A binding site made of strands and short loops poses a mixed chemical problem. Aromatic rings, charged side chains and exposed backbone lie close together, and a binder must cover the nonpolar parts while offering partners to the polar groups it takes out of water. Our target, pyrimidine/purine nucleoside phosphorylase from Betaproteobacteria, presents such a surface.

Target sequence: MSITEKIDGIAVATKANVYFDGKCVSHGIQFADGTKKSVGVILPATLTFNTGAPEVMEGVAGSCRVRLKGPDGEPGEWKTYGAGQSFDVPGNSSFDIEVSGEPYHYICHFG

Starting antibody Fv: VH: QVQLKESGPGLVAPSQSLSITCTVSGFSLTQWPVHWVRQPPGKGLEWLGVIDYNGDARYNSALMSRLSINRDNSKSQVFLKLNSLQTDDTAIYYCARQWGHHPEGYDYWGQGTLVTVSA VL: DIQMTQSPASLSASVGETVTITCRASENIYDYLAWYQHKQGKSPQLLVYNAKNLLEGVPSRFSGSGSGTQFSLKINSLQPEDFGSYYCQHNDPYRQTFGGGTKLEIK

Structure prediction before any mutation:
């Protein structure tokens, strides 16, 4: 299990995505082959994100608790994820993420 | 249930301003960007602009000097304003919800409202 | 700005036929392309995102293909409900451009 510390050879969108009054900040990134991802940080908070296409959240630093929405719309159980761990989010869905103490840093893979 | 509905003036005179309200339900404007698209009679779709989950707007460059998009989160409304109307601004105007965080398409659209610009 | 050239502008076909609509971008847009169906008197409906992925609920007779500057929407075994207009759209964080549309009419 390794932690991604840097990504080479990408274009980065210099304007950040700022969510929830600054509690989550990310930058879109694009690889030479057109693959798009984002790199971001979530400060201590409990937030709800909604998905279009499916996503994979890869932890870089810090930790979080996550609960996914089930097919019936009811929240699932909280699970903890830290640096080097990933979690999948289904498309057309949502998840709650809780960050306590230290910021949670991540790479979002989507599409 | 996700719904969007446009409400506009119908008929407006040239040189005046157009104001259209998009009322949404079933989702929060702070979590879903809303786009505006128009279709002039007999022509194709034209993207006008977007308001993101922060309330920041971005516009079609050809129209940005005349166009503004604002919202009121407490009323679940997005507002389109187009100034200095010309007859070629006649179109059906739509609001549409962005599918997901990233601009992959619009999954729900309003029914559209026809605005005619005529003397 | 990105120019999206869609062809043909109109197309006549019979139920049961297979048709292909194309869209060309003026520069490399990778797979940042969506397809919409727009029936007269109704709102547009998203069919395909990221060039190739069907939205849930879209019939499997629709398929999207292409990358870079050349893209296609293929409709196998046309059904009566498939007649209407189709639009491609380039969609990324900075630019949104629709193609000129293709009107698909019953022969």
């Amino acid at each position: 299990m390794s932690i991604t510390e840097k990504i080479d050879g990408i274009a980065v969108a210099t304007k950040a995505n700022v969510y929830f009054d600054g509690k989550c900040v990310s930058h879109g990134i694009q690889f030479a082959d057109g693959t798009k991802k984002s790199v971001g940080v979530i400060l201590p908070a409990t937030l709800t994100f909604n998905t279009g296409a499916p996503e994979v959240m890869e932890g870089v630093a810090g930790s979080c608790r996550v609960r996914l929405k089930g097919p019936d719309g009811e929240p699932g159980e909280w699970k903890t994820y830290g640096a080097g761990q990933s979690f999948d989010v289904p498309g057309n869905s949502s998840f709650d993420i809780e960050v306590s103490g230290e910021p949670y840093h991540y790479i979002c893979h989507f599409g | 249930q996700v719904q969007l509905k446009e409400s506009g003036p119908g008929l407006v005179a040239p040189s005046q301003s157009l104001s259209i309200t998009c009322t949404v339900s079933g989702f929060s404007l702070t979590q879903w960007p809303v786009h505006w698209v128009r279709q002039p009679p007999g022509k194709g779709l034209e993207w006008l602009g977007v308001i993101d989950y922060n309330g920041d707007a971005r516009y079609n460059s050809a129209l940005m000097s005349r166009l503004s998009i604002n919202r009121d989160n407490s009323k679940s409304q997005v507002f389109l304003k187009l100034n200095s109307l010309q007859t070629d601004d006649t179109a059906i105007y739509y609001c549409a919800r962005q599918w997901g965080h990233h601009p992959e398409g619009y999954d729900y659209w309003g029914q559209g409202t026809l605005v005619t610009v005529s003397a | 700005d990105i120019q999206m050239t869609q062809s043909p502008a109109s197309l006549s076909a019979s139920v049961g036929e297979t048709v292909t609509i194309t869209c060309r971008a003026s520069e490399n847009i990778y797979d940042y392309l969506a397809w919409y169906q727009h029936k007269q008197g109704k709102s547009p409906q998203l069919l395909v995102y990221n060039a190739k992925n069907l939205l849930e609920g879209v019939p499997s007779r629709f398929s999207g293909s292409g990358s870079g500057t050349q893209f296609s929407l293929k409709i196998n075994s046309l059904q009566p409900e498939d007649f209407g207009s189709y639009y491609c759209q380039h969609n990324d964080p900075y630019r949104q451009t629709f193609g000129g549309g293709t009107k698909l009419e019953i022969k």

Binder residues are marked HC (heavy chain) or LC (light chain), and unmarked residues belong to the target. Numbering runs sequentially along each chain rather than by an antibody scheme. Every structure and binding effect described here is computed, not measured. Each step edits the best design so far and is compared with it.

## Step 1: HC H102N

With HC H102N installed, the design is predicted to bind about equally well. In CDR-H3, HC His102 rests against Phe110. Asparagine keeps that contact and adds packing and a backbone hydrogen bond with Lys36. Extra contacts need not bring a net gain, and the starting design stays.

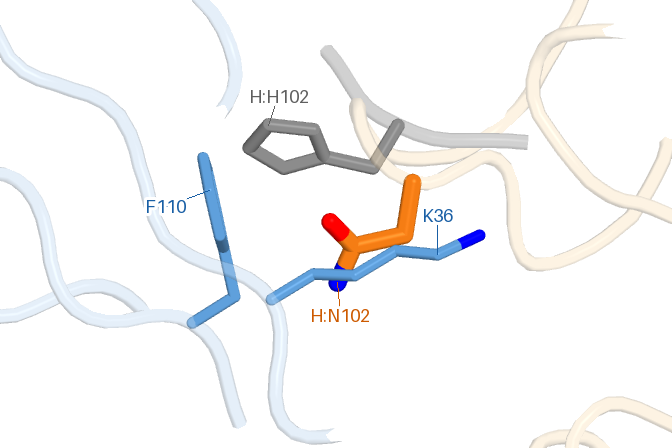
HC H102N beside target Lys36 and Phe110 (blue), with the old side chain (gray) overlaid on the pose of the new one (orange). In every panel, a dashed line is a polar contact in that particular model; some don't hold up in repeat predictions, and the text doesn't count them.

## Step 2: LC Y49L

Computed against the starting design, LC Y49L is strongly negative for binding. The framework residue LC Tyr49 only grazes Ala53 and Pro54, yet with leucine no reliable complex emerges. Such light contact does not explain the loss; perhaps the ring supports the neighboring loops. Tyrosine stays.

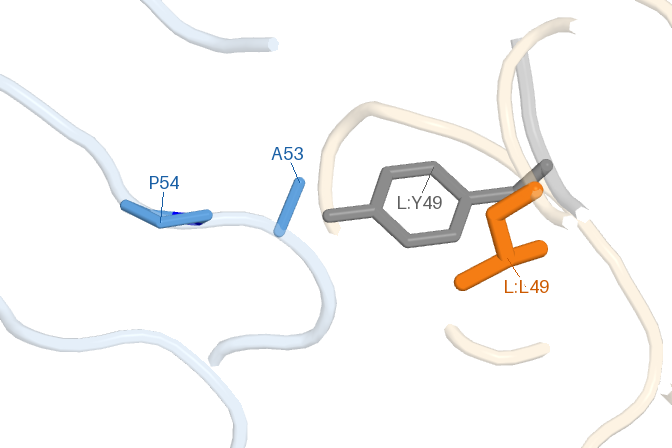
LC Y49L laid onto the earlier pose, near target Ala53 and Pro54.

## Step 3: HC G100H

If you make HC G100H, predicted binding falls sharply. HC Gly100 in CDR-H3 brushes Asn50, Thr51 and Gly52, and the histidine variant cannot be placed with confidence. There may be no room for a ring, or the loop may need backbone angles that glycine adopts most easily. We keep glycine.

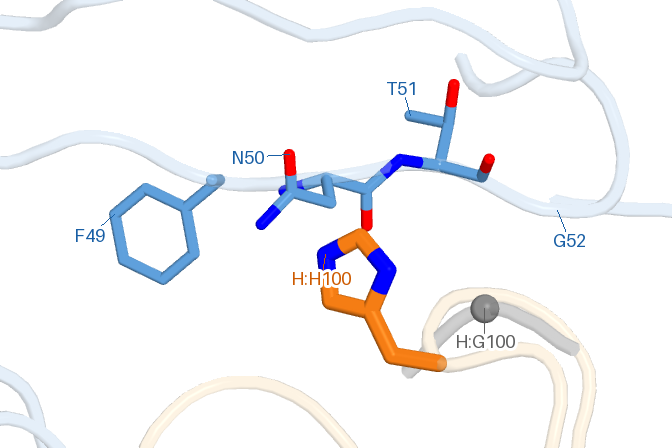
HC G100H laid onto the earlier pose, beside target Asn50, Thr51 and Gly52.

## Step 4: HC Y53V

With HC Y53V installed, we expect a far superior binder. HC Tyr53 in CDR-H2 lies against Tyr19, whereas valine contacts both Tyr19 and Asn17. In this setting, the compact, branched side chain plausibly lets the loop settle more closely against the target. This becomes the best design so far.

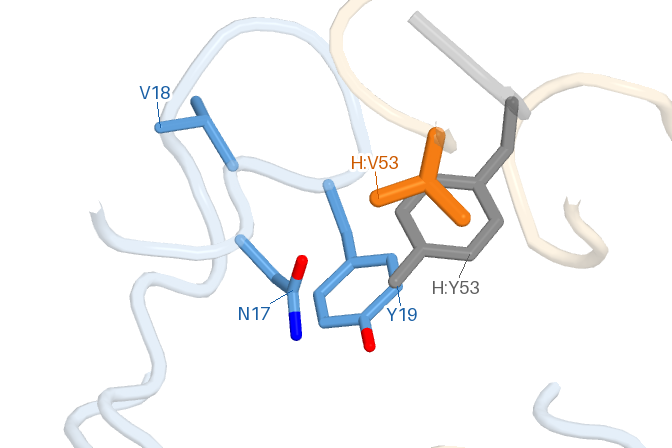
HC Y53V with target Asn17, Val18 and Tyr19.

## Step 5: HC P103D

The computed outcome of HC P103D is positive for binding. HC Pro103 in CDR-H3 hardly reaches Lys36, while aspartate forms a salt bridge with it. Giving the lysine's positive charge a carboxylate partner is the likely benefit, though removing proline also frees the backbone. The edit is carried forward alongside HC Val53.

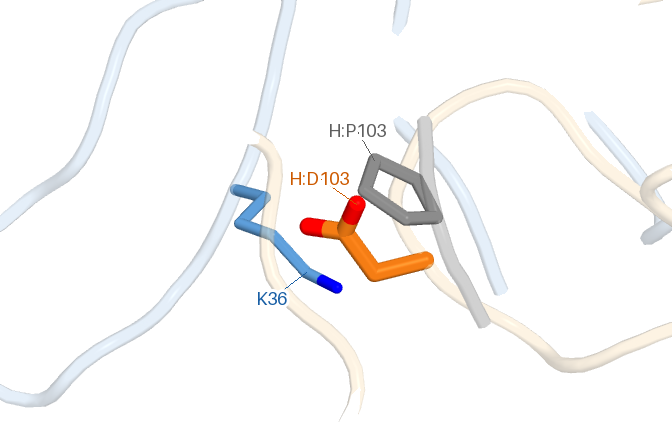
HC P103D with target Lys36.

## Step 6: HC N54D + HC W99Y + HC D103P + LC Y32N

Make HC N54D + HC W99Y + HC D103P + LC Y32N, and modelled binding drops steeply. HC Asn54 in CDR-H2 hydrogen-bonds to the backbone of Ala16 and Val18; aspartate instead pairs with Lys15 and leans on Val18. HC Trp99 in CDR-H3 covers Gly52, Ala53 and Asn92 and hydrogen-bonds to the last. Tyrosine keeps Gly52 and bonds to the Ala53 backbone, but loses Asn92.

Proline removes the salt bridge to Lys36. In CDR-L1, asparagine bonds to Gln30 and Lys36 but gives up the packing of LC Tyr32 and its bond to the Gly34 backbone. Elsewhere, LC Tyr30 leaves Asp33 and Gly34, and HC Arg58 nears the like-charged Lys15. Undoing step 5 probably contributes, but we cannot apportion the loss. None of these edits is kept.

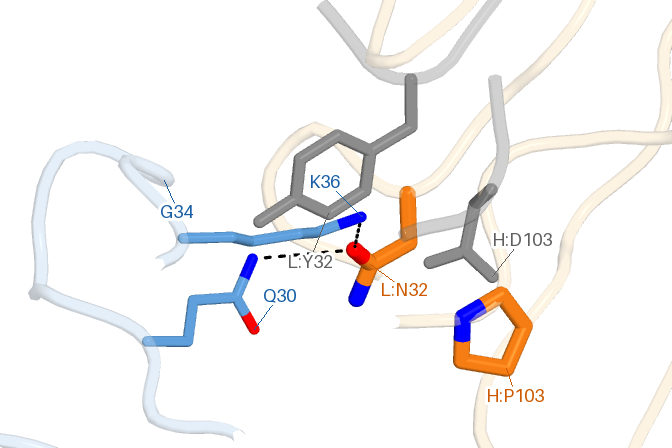
LC Y32N and HC D103P with target Gln30, Gly34 and Lys36.

## Step 7: LC E56L

With LC E56L installed, the binder is predicted to be far inferior. This CDR-L2 position makes only glancing contact with Asn92, whether it holds glutamate or leucine. The edit removes a charge at the interface rim, but the contacts do not account for the result. Glutamate stays.

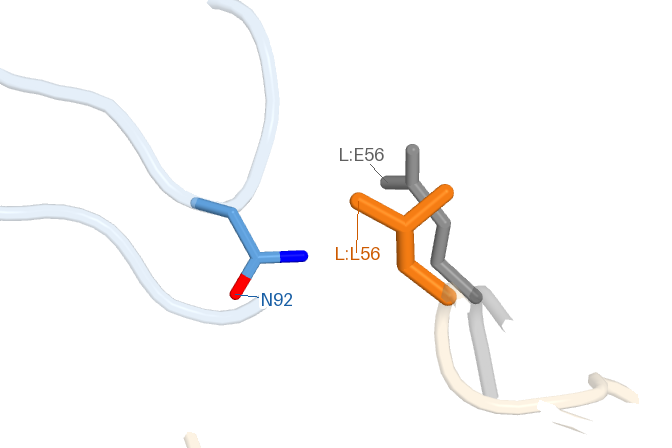
LC E56L with target Asn92.

## Step 8: HC H102N

Computed against the best design so far, HC H102N is again flat for binding. Here histidine already has the backbone hydrogen bond with Lys36 and packs against Lys36 and Phe110. Asparagine does the same, suggesting that the ring is dispensable. The edit is not adopted.

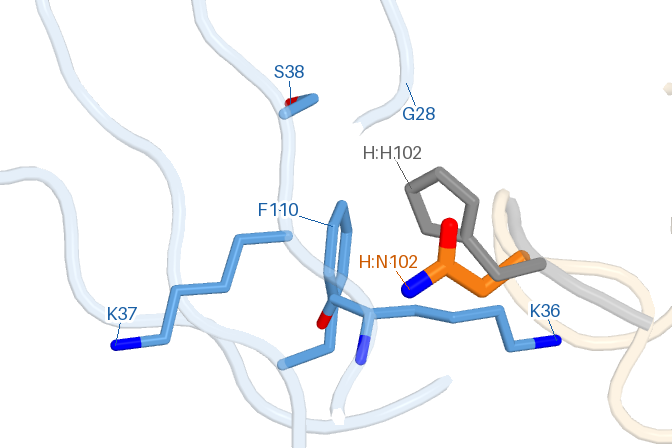
HC H102N with target Lys36, Lys37, Ser38 and Phe110.

## Step 9: HC H101R

If you make HC H101R, predicted binding stays roughly put. HC His101 in CDR-H3 only skims Tyr19, Asn50 and Glu55. The longer arginine forms a salt bridge with Glu55, bonds to the Asn50 backbone and lies against Glu55 and Phe110. The cost of desolvating and ordering it may cancel those gains. Histidine stays.

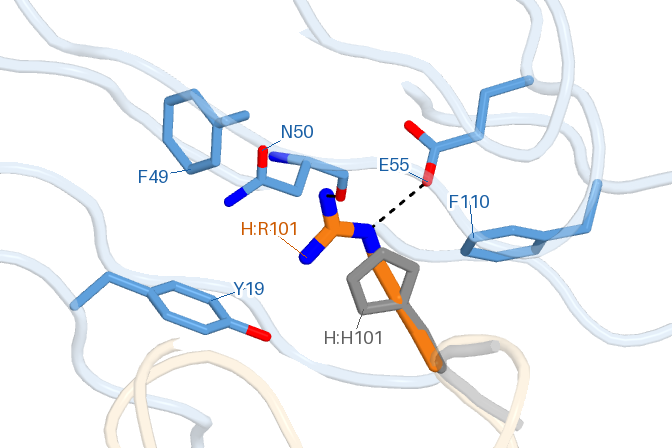
HC H101R with target Tyr19, Asn50, Glu55 and Phe110.

## Step 10: LC Y32F

With LC Y32F installed, we expect an inferior binder. LC Tyr32 hydrogen-bonds to Gln30 and the Gly34 backbone while resting on Gly34 and Lys36. Phenylalanine packs against these same residues but has no hydroxyl. The lost hydrogen bonds appear to matter in this particular design, and tyrosine stays.

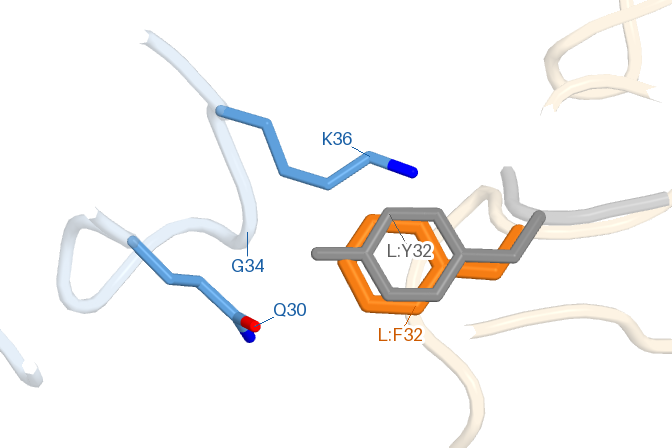
LC Y32F with target Gln30, Gly34 and Lys36.

## Step 11: HC Q31R + HC N54G + HC W99L + HC E104A

The computed outcome of HC Q31R + HC N54G + HC W99L + HC E104A is strongly negative for binding. Beforehand, HC Gln31 in CDR-H1 bonds to the Thr48 backbone, HC Asn54 bonds to the backbone of Ala16 and Val18, HC Trp99 spans Gly52, Ala53 and Asn92, and HC Glu104 in CDR-H3 grazes Ala53. Afterward there is no trustworthy pose to inspect. Changing so many polar groups while shrinking a large ring may be too disruptive, but no single edit can be blamed. The set is discarded.

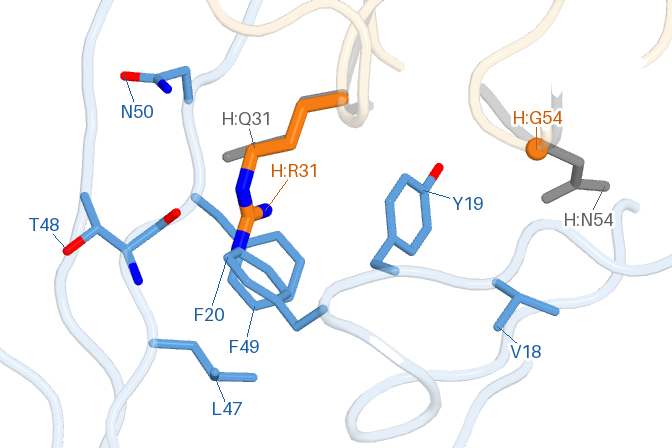
HC Q31R and HC N54G laid onto the earlier pose, near target Val18, Phe20, Thr48 and Asn50.

## Step 12: LC Y30F

Make LC Y30F, and modelled binding goes down. LC Tyr30 in CDR-L1 lies on Asp33 and Gly34. With phenylalanine the pose shifts, and the ring meets Ala13 and Lys15 instead. The hydroxyl may favor the original polar surroundings, although no hydrogen bond to the target is seen. We keep tyrosine.

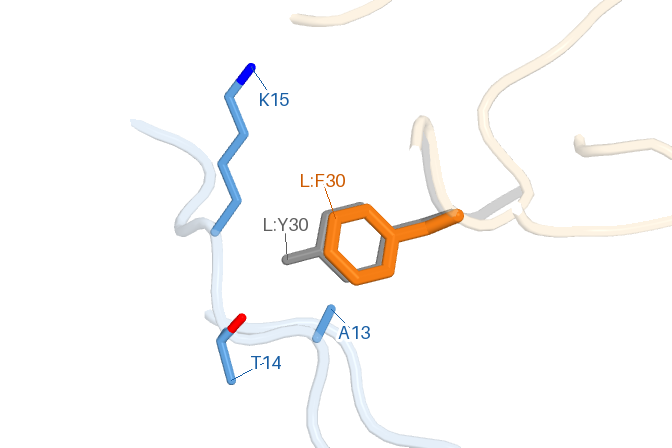
LC Y30F near target Ala13, Thr14 and Lys15, with the old binder laid onto the new pose.

## Step 13: LC Y30T

With LC Y30T installed, the prediction is a far inferior binder. Tyrosine's contact with Asp33 and Gly34 gives way to a complex too uncertain to interpret. Threonine offers a hydroxyl but little reach or flat surface, so together with step 12 this suggests that the whole tyrosine side chain matters. The edit is dropped.

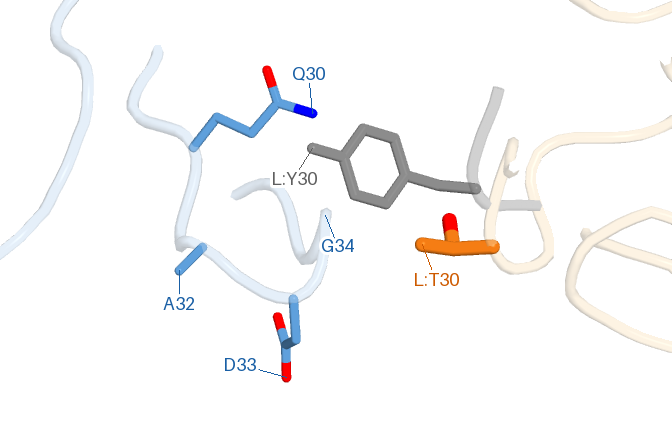
LC Y30T laid onto the earlier pose, near target Gln30, Ala32, Asp33 and Gly34.

## Step 14: HC Q31E + HC V53Y + HC H101R + HC H102N

Computed against the best design so far, HC Q31E + HC V53Y + HC H101R + HC H102N is positive for binding. HC Glu31 trades glutamine's bond to the Thr48 backbone for packing on Phe20 and a hydrogen bond to Asn50. HC Tyr53 keeps Tyr19 but loses Asn17. Where histidine made only faint contact, HC Arg101 forms a salt bridge with Glu55, bonds to Tyr19 and lies against Tyr19 and Phe49. HC Asn102 preserves the contacts with Lys36 and Phe110.

Elsewhere, HC Glu104 and LC Tyr49 engage Ala53, while HC Asp52 loses a salt bridge to Lys15. Notice that HC H101R and HC H102N are neutral alone, and HC V53Y reverses an earlier gain. Either glutamate contributes substantially or the edits cooperate; this step cannot tell us which. All four are carried forward.

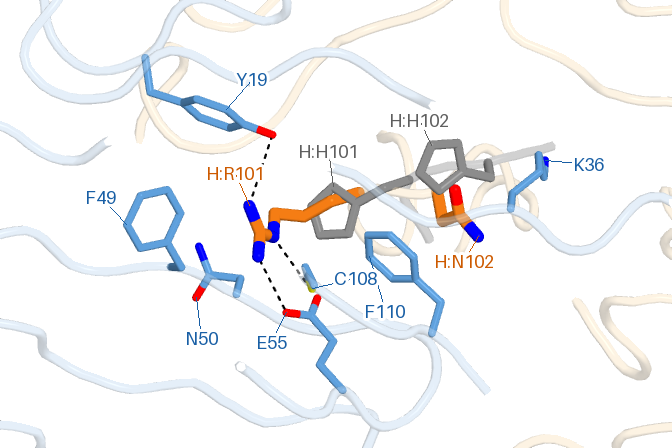
HC H101R and HC H102N with target Tyr19, Lys36, Phe49, Glu55 and Phe110.

## Step 15: HC E31T

If you make HC E31T, predicted binding falls sharply. Threonine still touches Phe20 but loses the hydrogen bond to Asn50, and HC Arg101 loses its bond to Tyr19. HC Asp52 regains Lys15 and HC Trp99 regains Ala53, evidently without compensating. Glutamate's longer reach probably supports this polar network. It stays, though this comparison does not test it against the original glutamine.

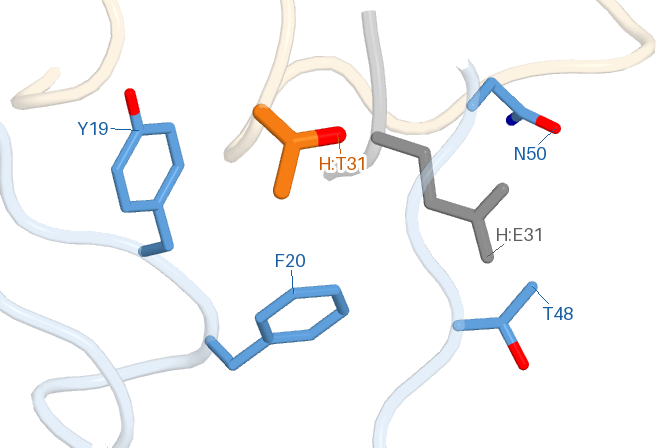
HC E31T with target Tyr19, Phe20, Thr48 and Asn50.

## Step 16: LC Y32F

With LC Y32F installed in this design, we expect a roughly equivalent binder. Phenylalanine keeps contact with Lys36 but loses Gln30 and Gly34, and the backbone hydrogen bond between HC Asn102 and Lys36 also disappears. The contacts do not explain why the penalty of step 10 is absent; the hydroxyl's value seems to depend on the surrounding design. The edit is not adopted.

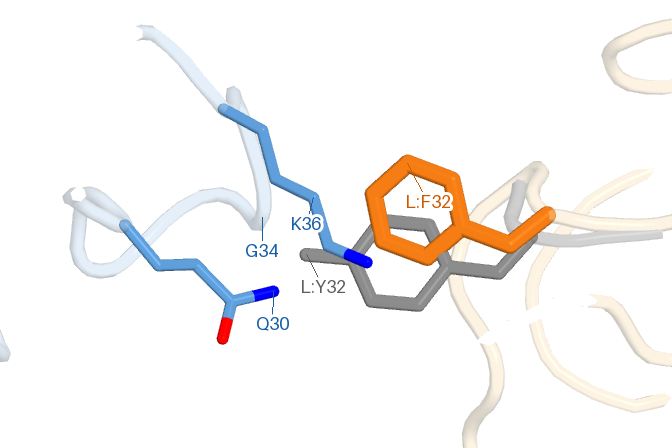
LC Y32F beside target Gln30, Gly34 and Lys36.

## What this target wants

The best design overall comes from step 14 and is predicted to bind far better than the start, with a confidently modelled interface. Its net edits are HC Q31E + HC H101R + HC H102N + HC P103D.

Final sequence: VH: QVQLKESGPGLVAPSQSLSITCTVSGFSLTEWPVHWVRQPPGKGLEWLGVIDYNGDARYNSALMSRLSINRDNSKSQVFLKLNSLQTDDTAIYYCARQWGRNDEGYDYWGQGTLVTVSA VL: DIQMTQSPASLSASVGETVTITCRASENIYDYLAWYQHKQGKSPQLLVYNAKNLLEGVPSRFSGSGSGTQFSLKINSLQPEDFGSYYCQHNDPYRQTFGGGTKLEIK

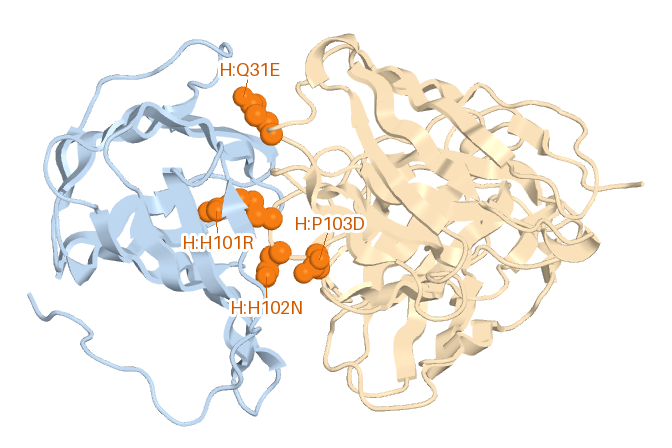
The whole final complex, with the target pale blue, the binder pale orange and side chains that differ from the start as orange spheres.

The predictions favor aromatic cover over the target's loops, combined with polar side chains long enough to reach its strands. In the final heavy chain, HC Glu31 meets Phe20 and Asn50, while HC Arg101 spans Tyr19, Phe49 and Glu55, although arginine alone brings no predicted gain. HC Trp99 on Gly52 and Asn92 and HC Asn54 on Val18 also carry the interface, but neither is tested singly. Aspartate is favored over proline at HC 103, even though its salt bridge to Lys36 is not among the final contacts. HC 102 accepts histidine or asparagine. HC 53 needs to pack against Tyr19, with valine favored in the starting context and tyrosine workable in the final one.

On the light chain, the predictions favor LC Tyr30 against Asp33 and Gly34, and an aromatic ring at LC 32 beside Lys36, with tyrosine the safer choice. They argue against threonine at HC 31 or LC 30, and against phenylalanine at LC 30. They also warn against treating a lightly contacting residue as free to change: histidine for HC Gly100, or leucine for LC Tyr49 or LC Glu56, costs a great deal of predicted binding.